The starting design was an 82-residue helical minibinder, modelled against ornithine aminotransferase from Pentapetalae.

Target sequence: MHKLSLDISQFYRSAQLGQELRHHLLKIQQQYPNYIREVQGRGLFNAVELNSKNLCPISAYDICLQLKERVLAKPTHDTIIRLTPPLSISLDELQEASKALSDVLEHDLPKMQKAKPEHVSPTSSNICDRCIE

Starting design: QNLSESEKEMALMLKYYLIFVAEARELMKSGKYSYEEIVEIIANRGYEIGKELHANADSEEEVEDYGEDYAELGKMAVQVAQ

This is the structural model for those sequences.
């Protein structure tokens, strides 16, 4: 009885964290609508879909690398970042992690776009498909 | 009752989360598996269950995404089961 009640409590804690994260992600989308196409939630878990056209040649993977340990983020399908905060995170830490994404988009992204060569090889057919749009 | 799609998914996730916690505790009690092995077992079950529950999603990418969500649900359940 007591153990089941604690298990259920921890589930709803995770749901609360997911909702708070979604709230922060929606605010970031409002600030950077040209980079964040959509904020997605599936029950407990959130993702952001990037506007790959405006990020070219930078991928979701590149952004996740720049986030490092500040945010538990995983790239999916080159255009989606999945975000899963640890159960132990405080609400203040969650906001700080969300701000890390905002900071990458504002400060790091322009530098990353300049640094990444548009053409890695003139004879290569390895052109980034996301940039064609 | 007319639950929203979000409320329906949350209820489904709660159901499977509790199943995964119970399964993880059974595996821990057996003494046969390391923590990492239990995570792999439960996450793999979550992945297959998530895809099965959402097999009618609009795309195979979406089905895969549901599989990944339920795998993460399994990993969370193992952390809770400790």
């Amino acid at each position: 009885m007591h153990k089941l009640s604690l298990d259920i409590s921890q589930f709803y804690r995770s749901a609360q964290l997911g909702q708070e994260l979604r709230h922060h992600l929606l605010k970031i989308q409002q600030q950077y609508p040209n980079y964040i196409r959509e904020v997605q939630g599936r029950g407990l878990f959130n993702a952001v879909e990037l506007n790959s056209k405006n990020l070219c040649p930078i991928s979701a993977y590149d952004i996740c690398l720049q986030l490092k340990e500040r945010v538990l983020a995983k790239p999916t399908h080159d255009t989606i970042i999945r975000l899963t905060p640890p159960l132990s995170i405080s609400l203040d830490e969650l906001q700080e992690a969300s701000k890390a994404l905002s900071d990458v988009l504002e400060h790091d992204l322009p530098k990353m776009q300049k640094a990444k060569p548009e053409h890695v090889s003139p004879t290569s057919s390895n052109i980034c498909d996301r940039c064609i749009e | 009752q007319n639950l929203s799609e979000s409320e329906k998914e949350m209820a489904l996730m709660l159901k499977y989360y509790l199943i995964f916690v119970a399964e993880a505790r059974e595996l821990m009690k057996s003494g046969k598996y390391s923590y990492e092995e239990i995570v792999e077992i439960i996450a793999n079950r979550g992945y297959e269950i998530g895809k099965e529950l959402h097999a009618n999603a609009d795309s195979e990418e979406e089905v895969e995404d549901y599989g990944e969500d339920y795998a993460e649900l399994g990993k969370m359940a193992v952390q809770v089961a400790q």

The design lay against the target through its first and third helices. On helix 1, M10, M13, L14 and Y17 gathered around target F11, L18 touched target L4 and I8, and R25 paired with target D7. On helix 3, L73 and M76 met nonpolar surface that included target F45, L44 and L87, while D69 and E72 formed salt bridges with target R82 and K74, respectively.

All structures and outcomes here were computed, and no affinity was measured. Each mutant was built on the best design so far, called the reference, and its mutations were carried forward only if it ranked higher. Mutations always refer to the binder.

## Mutant 1

V21→I, D69→E and V80→A were made together. V21 had grazed target D7, D69 had touched target R42 and F45 and paired with R82, and V80 had rested on target D7 and Q10. Predicted affinity fell. I21 packed against D7 and E69 paired with both arginines, but A80 scarcely reached the target, and binder Y17 lost its hold on D7. Looser packing there may have outweighed the added charge pairing, although no mutation was isolated.

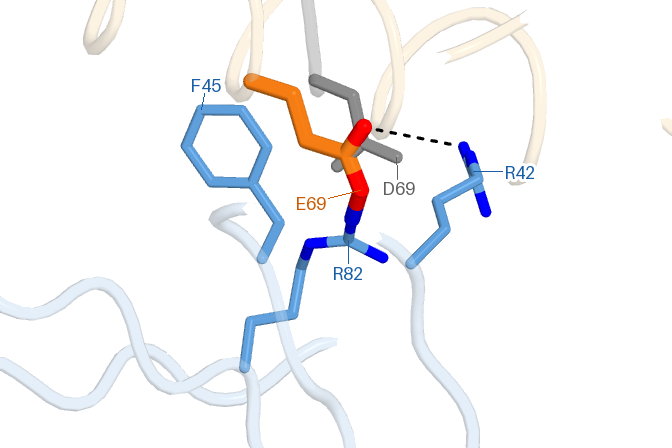
D69→E with target R42, F45 and R82; close-ups show the old side chain in gray, the new one in orange and target residues in blue. Throughout, dashed lines are the polar contacts of just the one model drawn; some don't hold up in repeat predictions, and the text doesn't count them.

## Mutant 2

This mutant combined E9→Q, R25→Q and Q79→R. E9 had made no lasting contact, R25 had lain against target K3 while pairing with D7, and Q79 had brushed target L87. The modelled interface deteriorated sharply. Q9 only skimmed target R42 and G43, and neither Q25 nor R79 engaged the target steadily. The lost salt bridge to D7 was a plausible contributor.

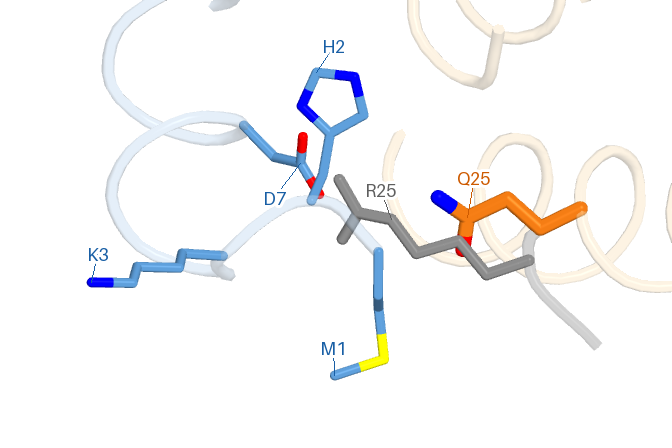
R25→Q with target M1, H2, K3 and D7.

## Mutant 3

Helix 3 received E62→A, E68→Y and E72→D. E62 and E68 had only marginal contact with target R42 and R82, respectively, while E72 had packed against target F45 and T84 and paired with K74. The mutant ranked higher and became the reference, carrying all three mutations forward.

A62 made no lasting contact. Y68 lay against target T76 and R82, with a backbone hydrogen bond to the latter. D72 kept the glutamate's contacts and added a salt bridge to R82 and a hydrogen bond to T84. An aromatic ring and a shorter acid probably fitted this polar patch better, but their separate contributions were unresolved.

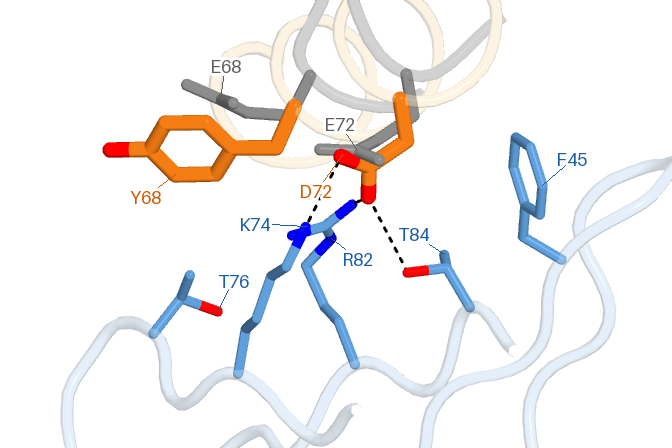
E72→D and E68→Y with target F45, K74, T76, R82 and T84.

## Mutant 4

The next mutations were L14→V, D65→S and L73→K. L14 had touched target F11 and L73 target F45, while D65 had paired with target R42 and hydrogen-bonded to T76 and H77. These changes were predicted to impair binding severely, and the binder shifted position. V14 stayed on F11, S65 moved to target G41, R42 and F45, and K73 reached target F11 and S14. A new charge in a nonpolar region, or the loss of the polar contacts of D65, could have driven the shift.

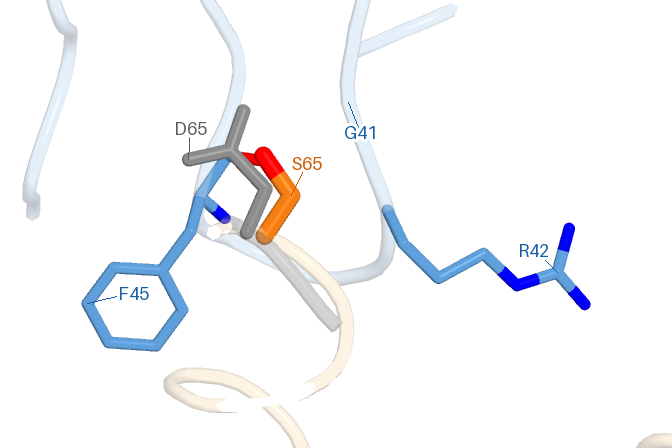
D65→S with target G41, R42 and F45, the old binder overlaid on the new pose.

## Mutant 5

M76→E replaced a methionine that had nestled against target S14, L44 and L87. Predicted affinity fell steeply, and the binder could not be placed reliably. A carboxylate between those leucines would give up water without gaining a countercharge, which likely explained the result.

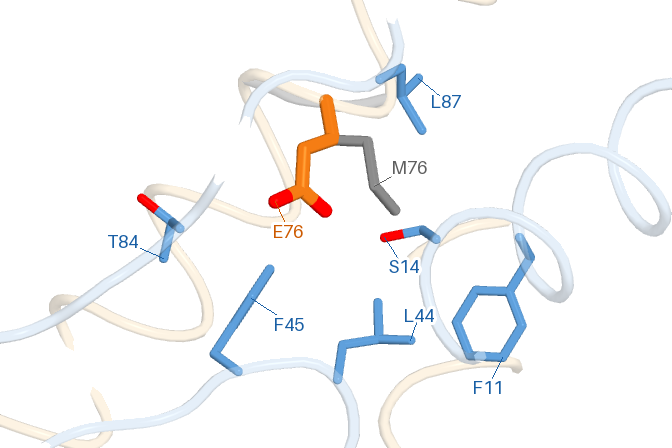
M76→E, overlaid on the reference pose, with target F11, S14, L44, F45, T84 and L87.

## Mutant 6

R25→A truncated the arginine that had paired with target D7 beside the like-charged K3. The mutation was expected to reduce affinity. A25 no longer engaged the target, and binder E9 and M13 lost contacts around target G43. The salt bridge apparently helped seat helix 1, and was worth more than any relief from repulsion by K3.

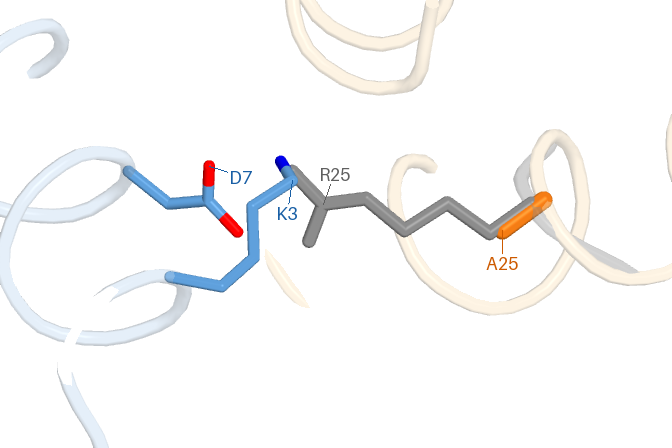
R25→A with target K3 and D7.

## Mutant 7

L73→K was tested alone, replacing the leucine against target F45. The mutant ranked far lower and yielded no dependable binding pose. Lysine here was therefore enough for a large predicted loss without the other mutations of mutant 4, probably because a charged group suited the aromatic surface poorly.

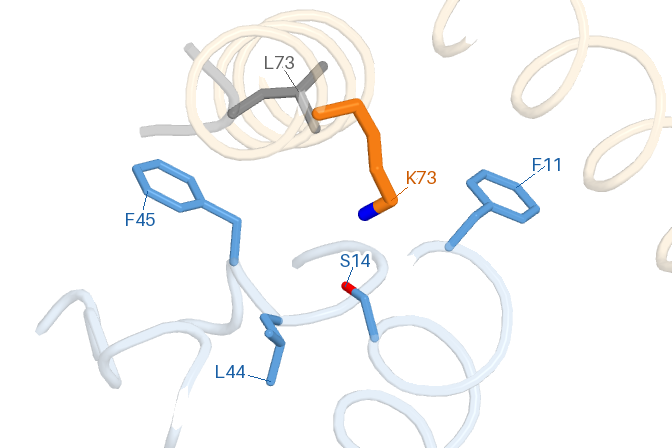
L73→K with target F11, S14, L44 and F45.

## Mutant 8

L18→E, E61→K and M76→I were introduced together. L18 had covered target L4 and I8, E61 had contacted target H77, and M76 had met target S14, L44 and L87. The modelled interface deteriorated drastically, leaving the binder's position uncertain. A charge facing L4 and I8, the charge reversal beside H77 and a branched replacement for flexible methionine were all possible causes.

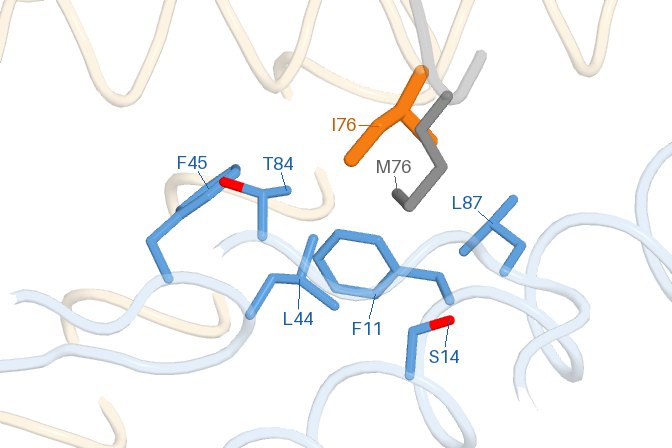
M76→I with target F11, S14, L44, F45, T84 and L87.

## Mutant 9

This mutant carried Y17→I, D69→Q and D72→N. Y17 had packed against target D7 and F11 and hydrogen-bonded to the D7 backbone. Both aspartates had touched target F45 and paired with R82, and D72 had also engaged target K74 and T84. Predicted affinity fell greatly, and no trustworthy pose emerged. Amides cannot form salt bridges and isoleucine lacks the tyrosine hydroxyl, so both helices may have lost polar anchors.

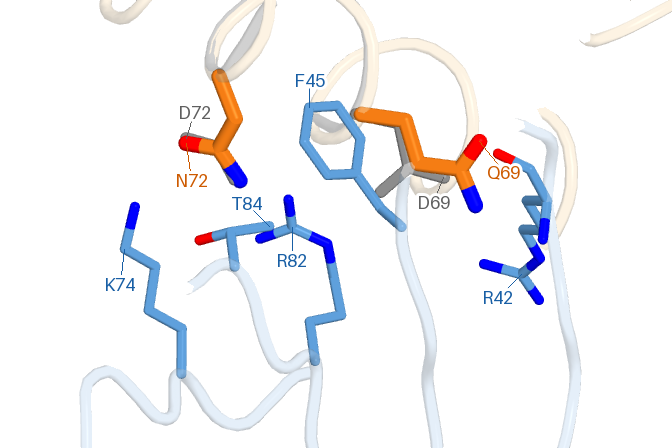
D72→N and D69→Q, overlaid on the reference pose, with target R42, F45, K74, R82 and T84.

## Mutant 10

Y17→H and R25→A altered residues that had engaged target D7, while D69→L replaced an acid that had touched target F45 and paired with R82. Together they were expected to reduce affinity substantially, and the complex could not be modelled with confidence. R25→A alone had cost less, suggesting a further penalty from the smaller ring at 17, the lost charge at 69, or both.

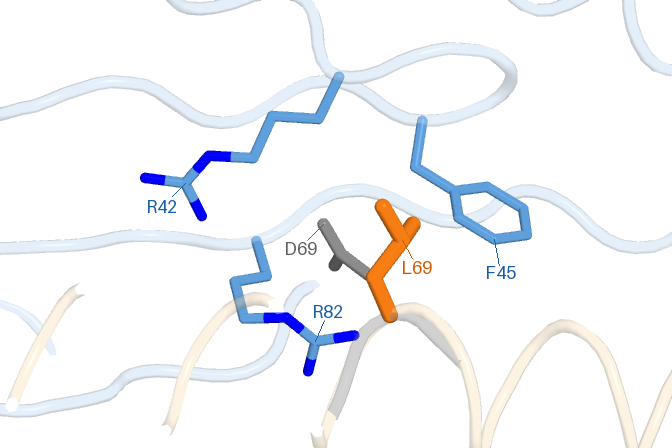
D69→L, overlaid on the reference pose, with target R42, F45 and R82.

## Mutant 11

Q79→Y changed a glutamine that, in the current reference, lay against target L87. The modelled interface improved, and this mutant became the reference. Y79 also packed against L87, and binder R25 regained contact with target K3. The aromatic ring probably covered the leucine better than the polar amide had.

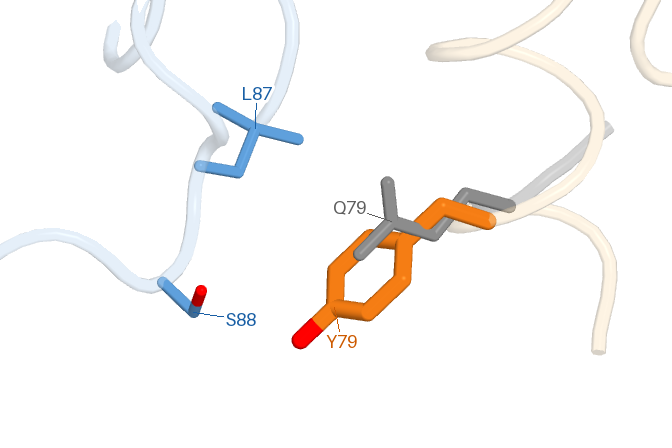
Q79→Y with target L87 and S88.

## Mutant 12

Y68→W enlarged the ring that had rested on target T76 and R82. The mutant ranked much lower. W68 still packed against R82, but the T76 contact and the backbone hydrogen bond were gone, and helix 1 lost contacts with target A15 and G43. The bulkier indole may have disturbed the seating of the whole binder.

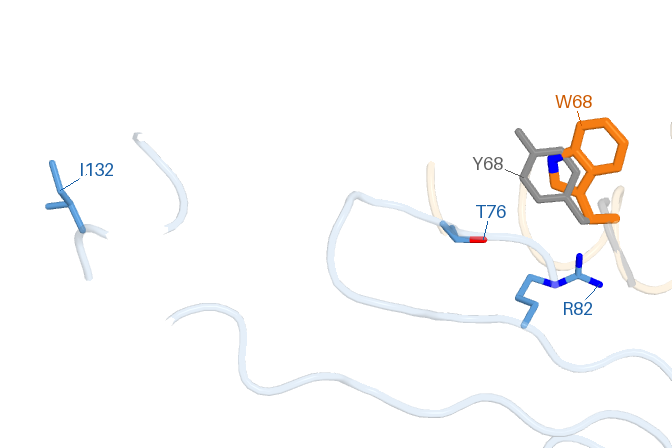
Y68→W with target T76, R82 and I132.

## Mutant 13

D72→Y replaced the acid that had paired with target K74 and R82, hydrogen-bonded to T84 and touched F45. The mutation was predicted to impair binding strongly. Y72 packed against F45 and T84 but retained none of the polar interactions. Packing alone apparently could not substitute for a carboxylate beside these basic residues.

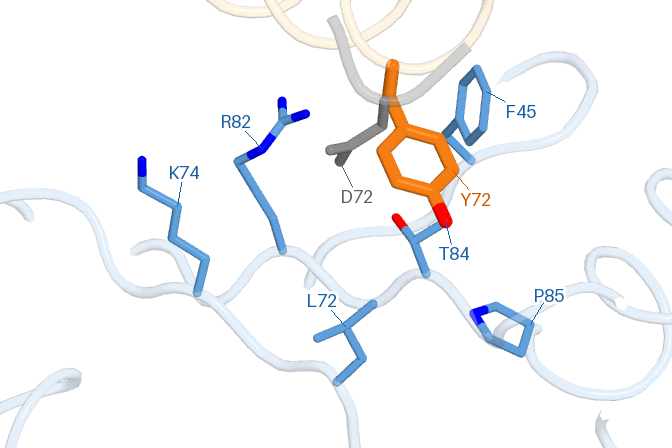
D72→Y with target F45, L72, K74, R82, T84 and P85.

## Mutant 14

V80→L lengthened the side chain that had sat against target D7 and Q10. Predicted affinity fell sharply. L80 touched only Q10, and binder D72 lost its hydrogen bond to target T84, although binder L14 gained contact with target Y12. Leucine may have fitted this space poorly, but these modest changes did not fully explain so large a drop.

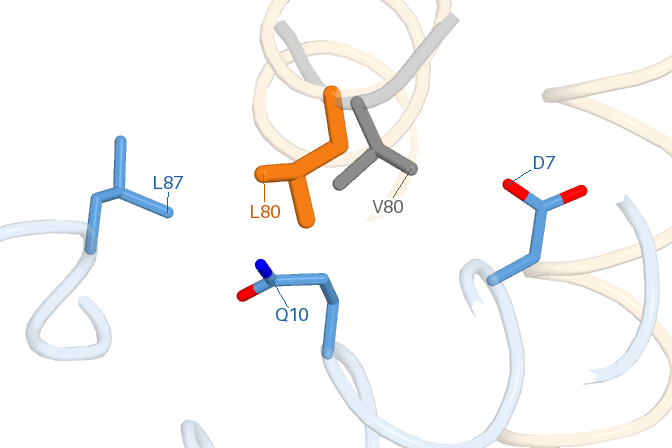
V80→L with target D7, Q10 and L87.

## Mutant 15

R25→K, D72→E and K75→I were combined. R25 had contacted target K3 and D7, D72 had engaged target F45, K74, R82 and T84, and K75 had sat near the like-charged target K74. The modelled interface deteriorated markedly. K25 and E72 preserved the salt bridges but lost packing against K3 and T84, respectively, and I75 made no lasting contact. Side-chain shape may have mattered as well as charge, though the contacts did not single out a cause.

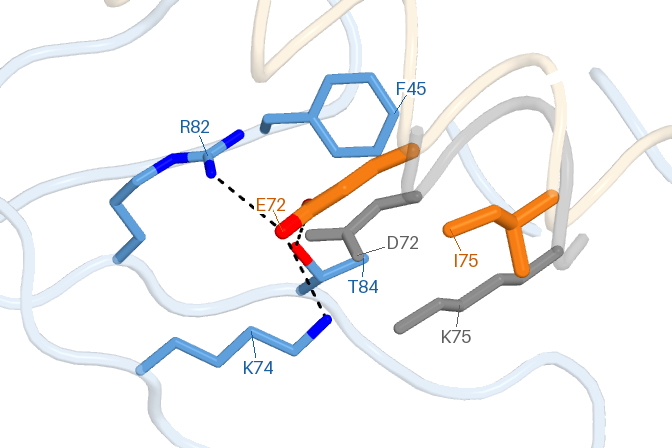
D72→E and K75→I with target F45, K74, R82 and T84.

## Mutant 16

L73→S put a small polar residue in place of the leucine on target F45. It was expected to reduce affinity greatly. S73 still touched F45, but the binder shifted and helix 1 lost contacts with target G43 and L44. Together with the lysine result, this suggested that position 73 needed nonpolar bulk, beyond simply being uncharged.

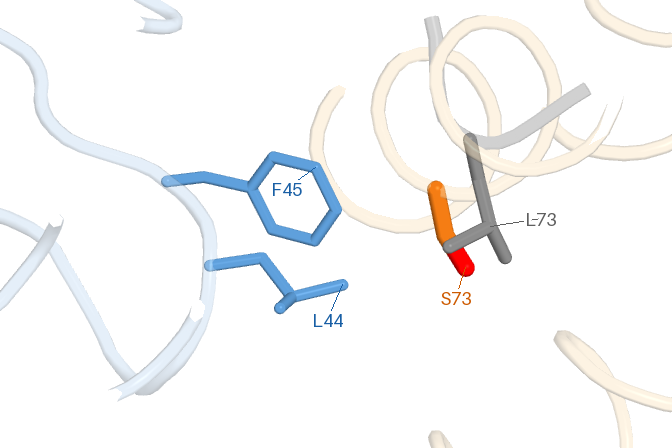
L73→S with target L44 and F45.

## Mutant 17

L14→A shortened a leucine that had packed against target F11. The mutant ranked lower. A14 remained in contact with F11, while binder D72 lost its hydrogen bond to target T84. A methyl group presumably buried less of the aromatic ring.

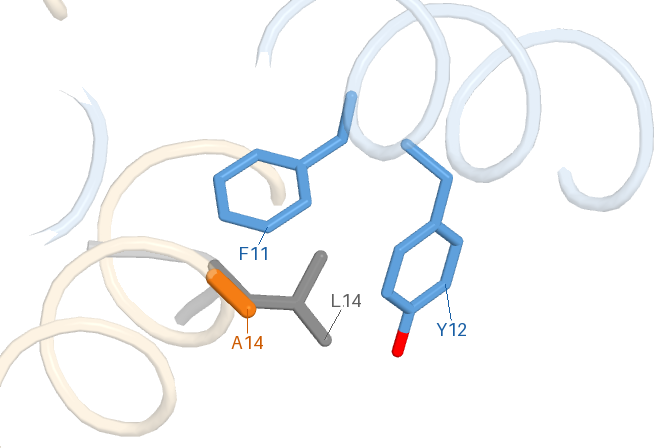
L14→A with target F11 and Y12.

## Mutant 18

This mutant combined M10→H, Y17→H and M76→Q. M10 had spanned target F11, A15, G43 and L44, Y17 had engaged target D7 and F11, and M76 had met target S14, L44 and L87. The mutations were predicted to impair binding severely, and no reliable placement was found. Each put a more polar side chain against largely nonpolar surface, a likely problem that could not be assigned to any one position.

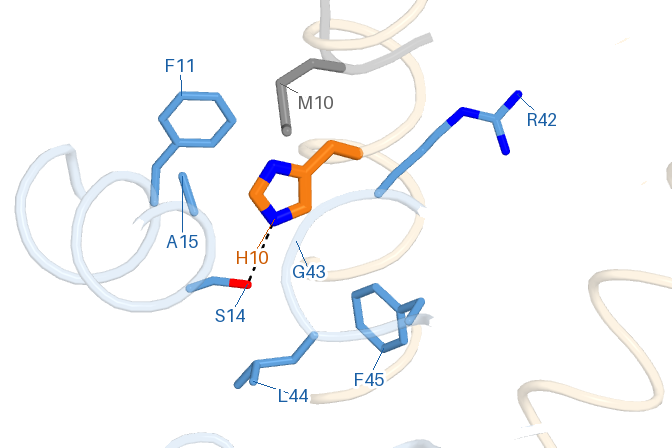
M10→H with target F11, S14, A15, R42, G43, L44 and F45.

## Mutant 19

L14→V, earlier part of mutant 4, was made alone at the leucine touching target F11. Predicted affinity fell, though not as steeply as in that combination. V14 kept the F11 contact, so the contact pattern offered no explanation. Since alanine also ranked lower, the longer reach of leucine probably packed the ring better.

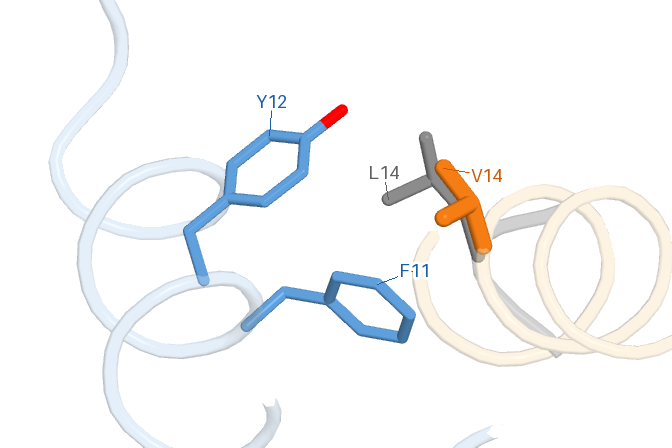
L14→V with target F11 and Y12.

## Final design and target preferences

The best design was mutant 11, which carried E62→A, E68→Y, E72→D and Q79→Y. It ranked higher than the start, and its interface was predicted with confidence.

Final sequence: QNLSESEKEMALMLKYYLIFVAEARELMKSGKYSYEEIVEIIANRGYEIGKELHANADSEEAVEDYGYDYADLGKMAVYVAQ

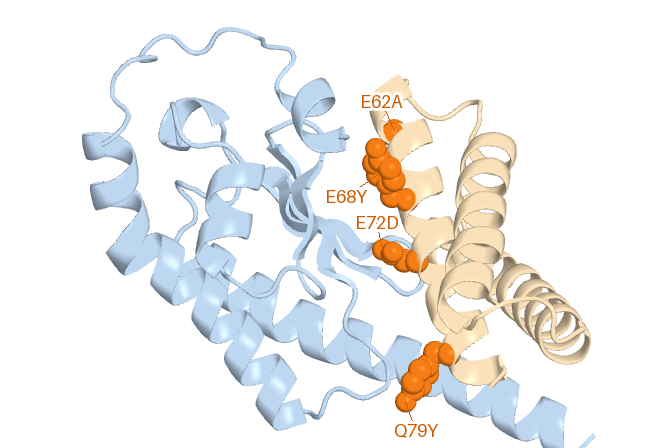
The final complex, with the target in pale blue, the binder in pale orange and the side chains that differ from the start as orange spheres.

The predictions favored a well-filled nonpolar centre over target F11, L44, F45 and L87, supplied by binder M10, M13, L14, L73 and M76. Single mutations supported leucine at 14 and 73, methionine over glutamate at 76, and tyrosine over glutamine at 79. Binder Y17 and L18 extended this surface along the target helix, but they and M10 were changed only in combinations, and M13 was never varied.

Around that centre, the predictions favored complementary charges: arginine at binder position 25 for target D7, and aspartate at 72 for target K74 and R82. Binder D69 also paired with target R42 and R82, and D65 hydrogen-bonded to target T76 and H77, although neither was tested alone. Size mattered too, with tyrosine preferred to tryptophan at binder position 68 and valine to leucine at 80.

On these predictions, a binder for this site should avoid charged or small polar residues in the nonpolar centre, shorter side chains at 14, extra bulk at 68 or 80, and loss of the salt bridges at 25 and 72.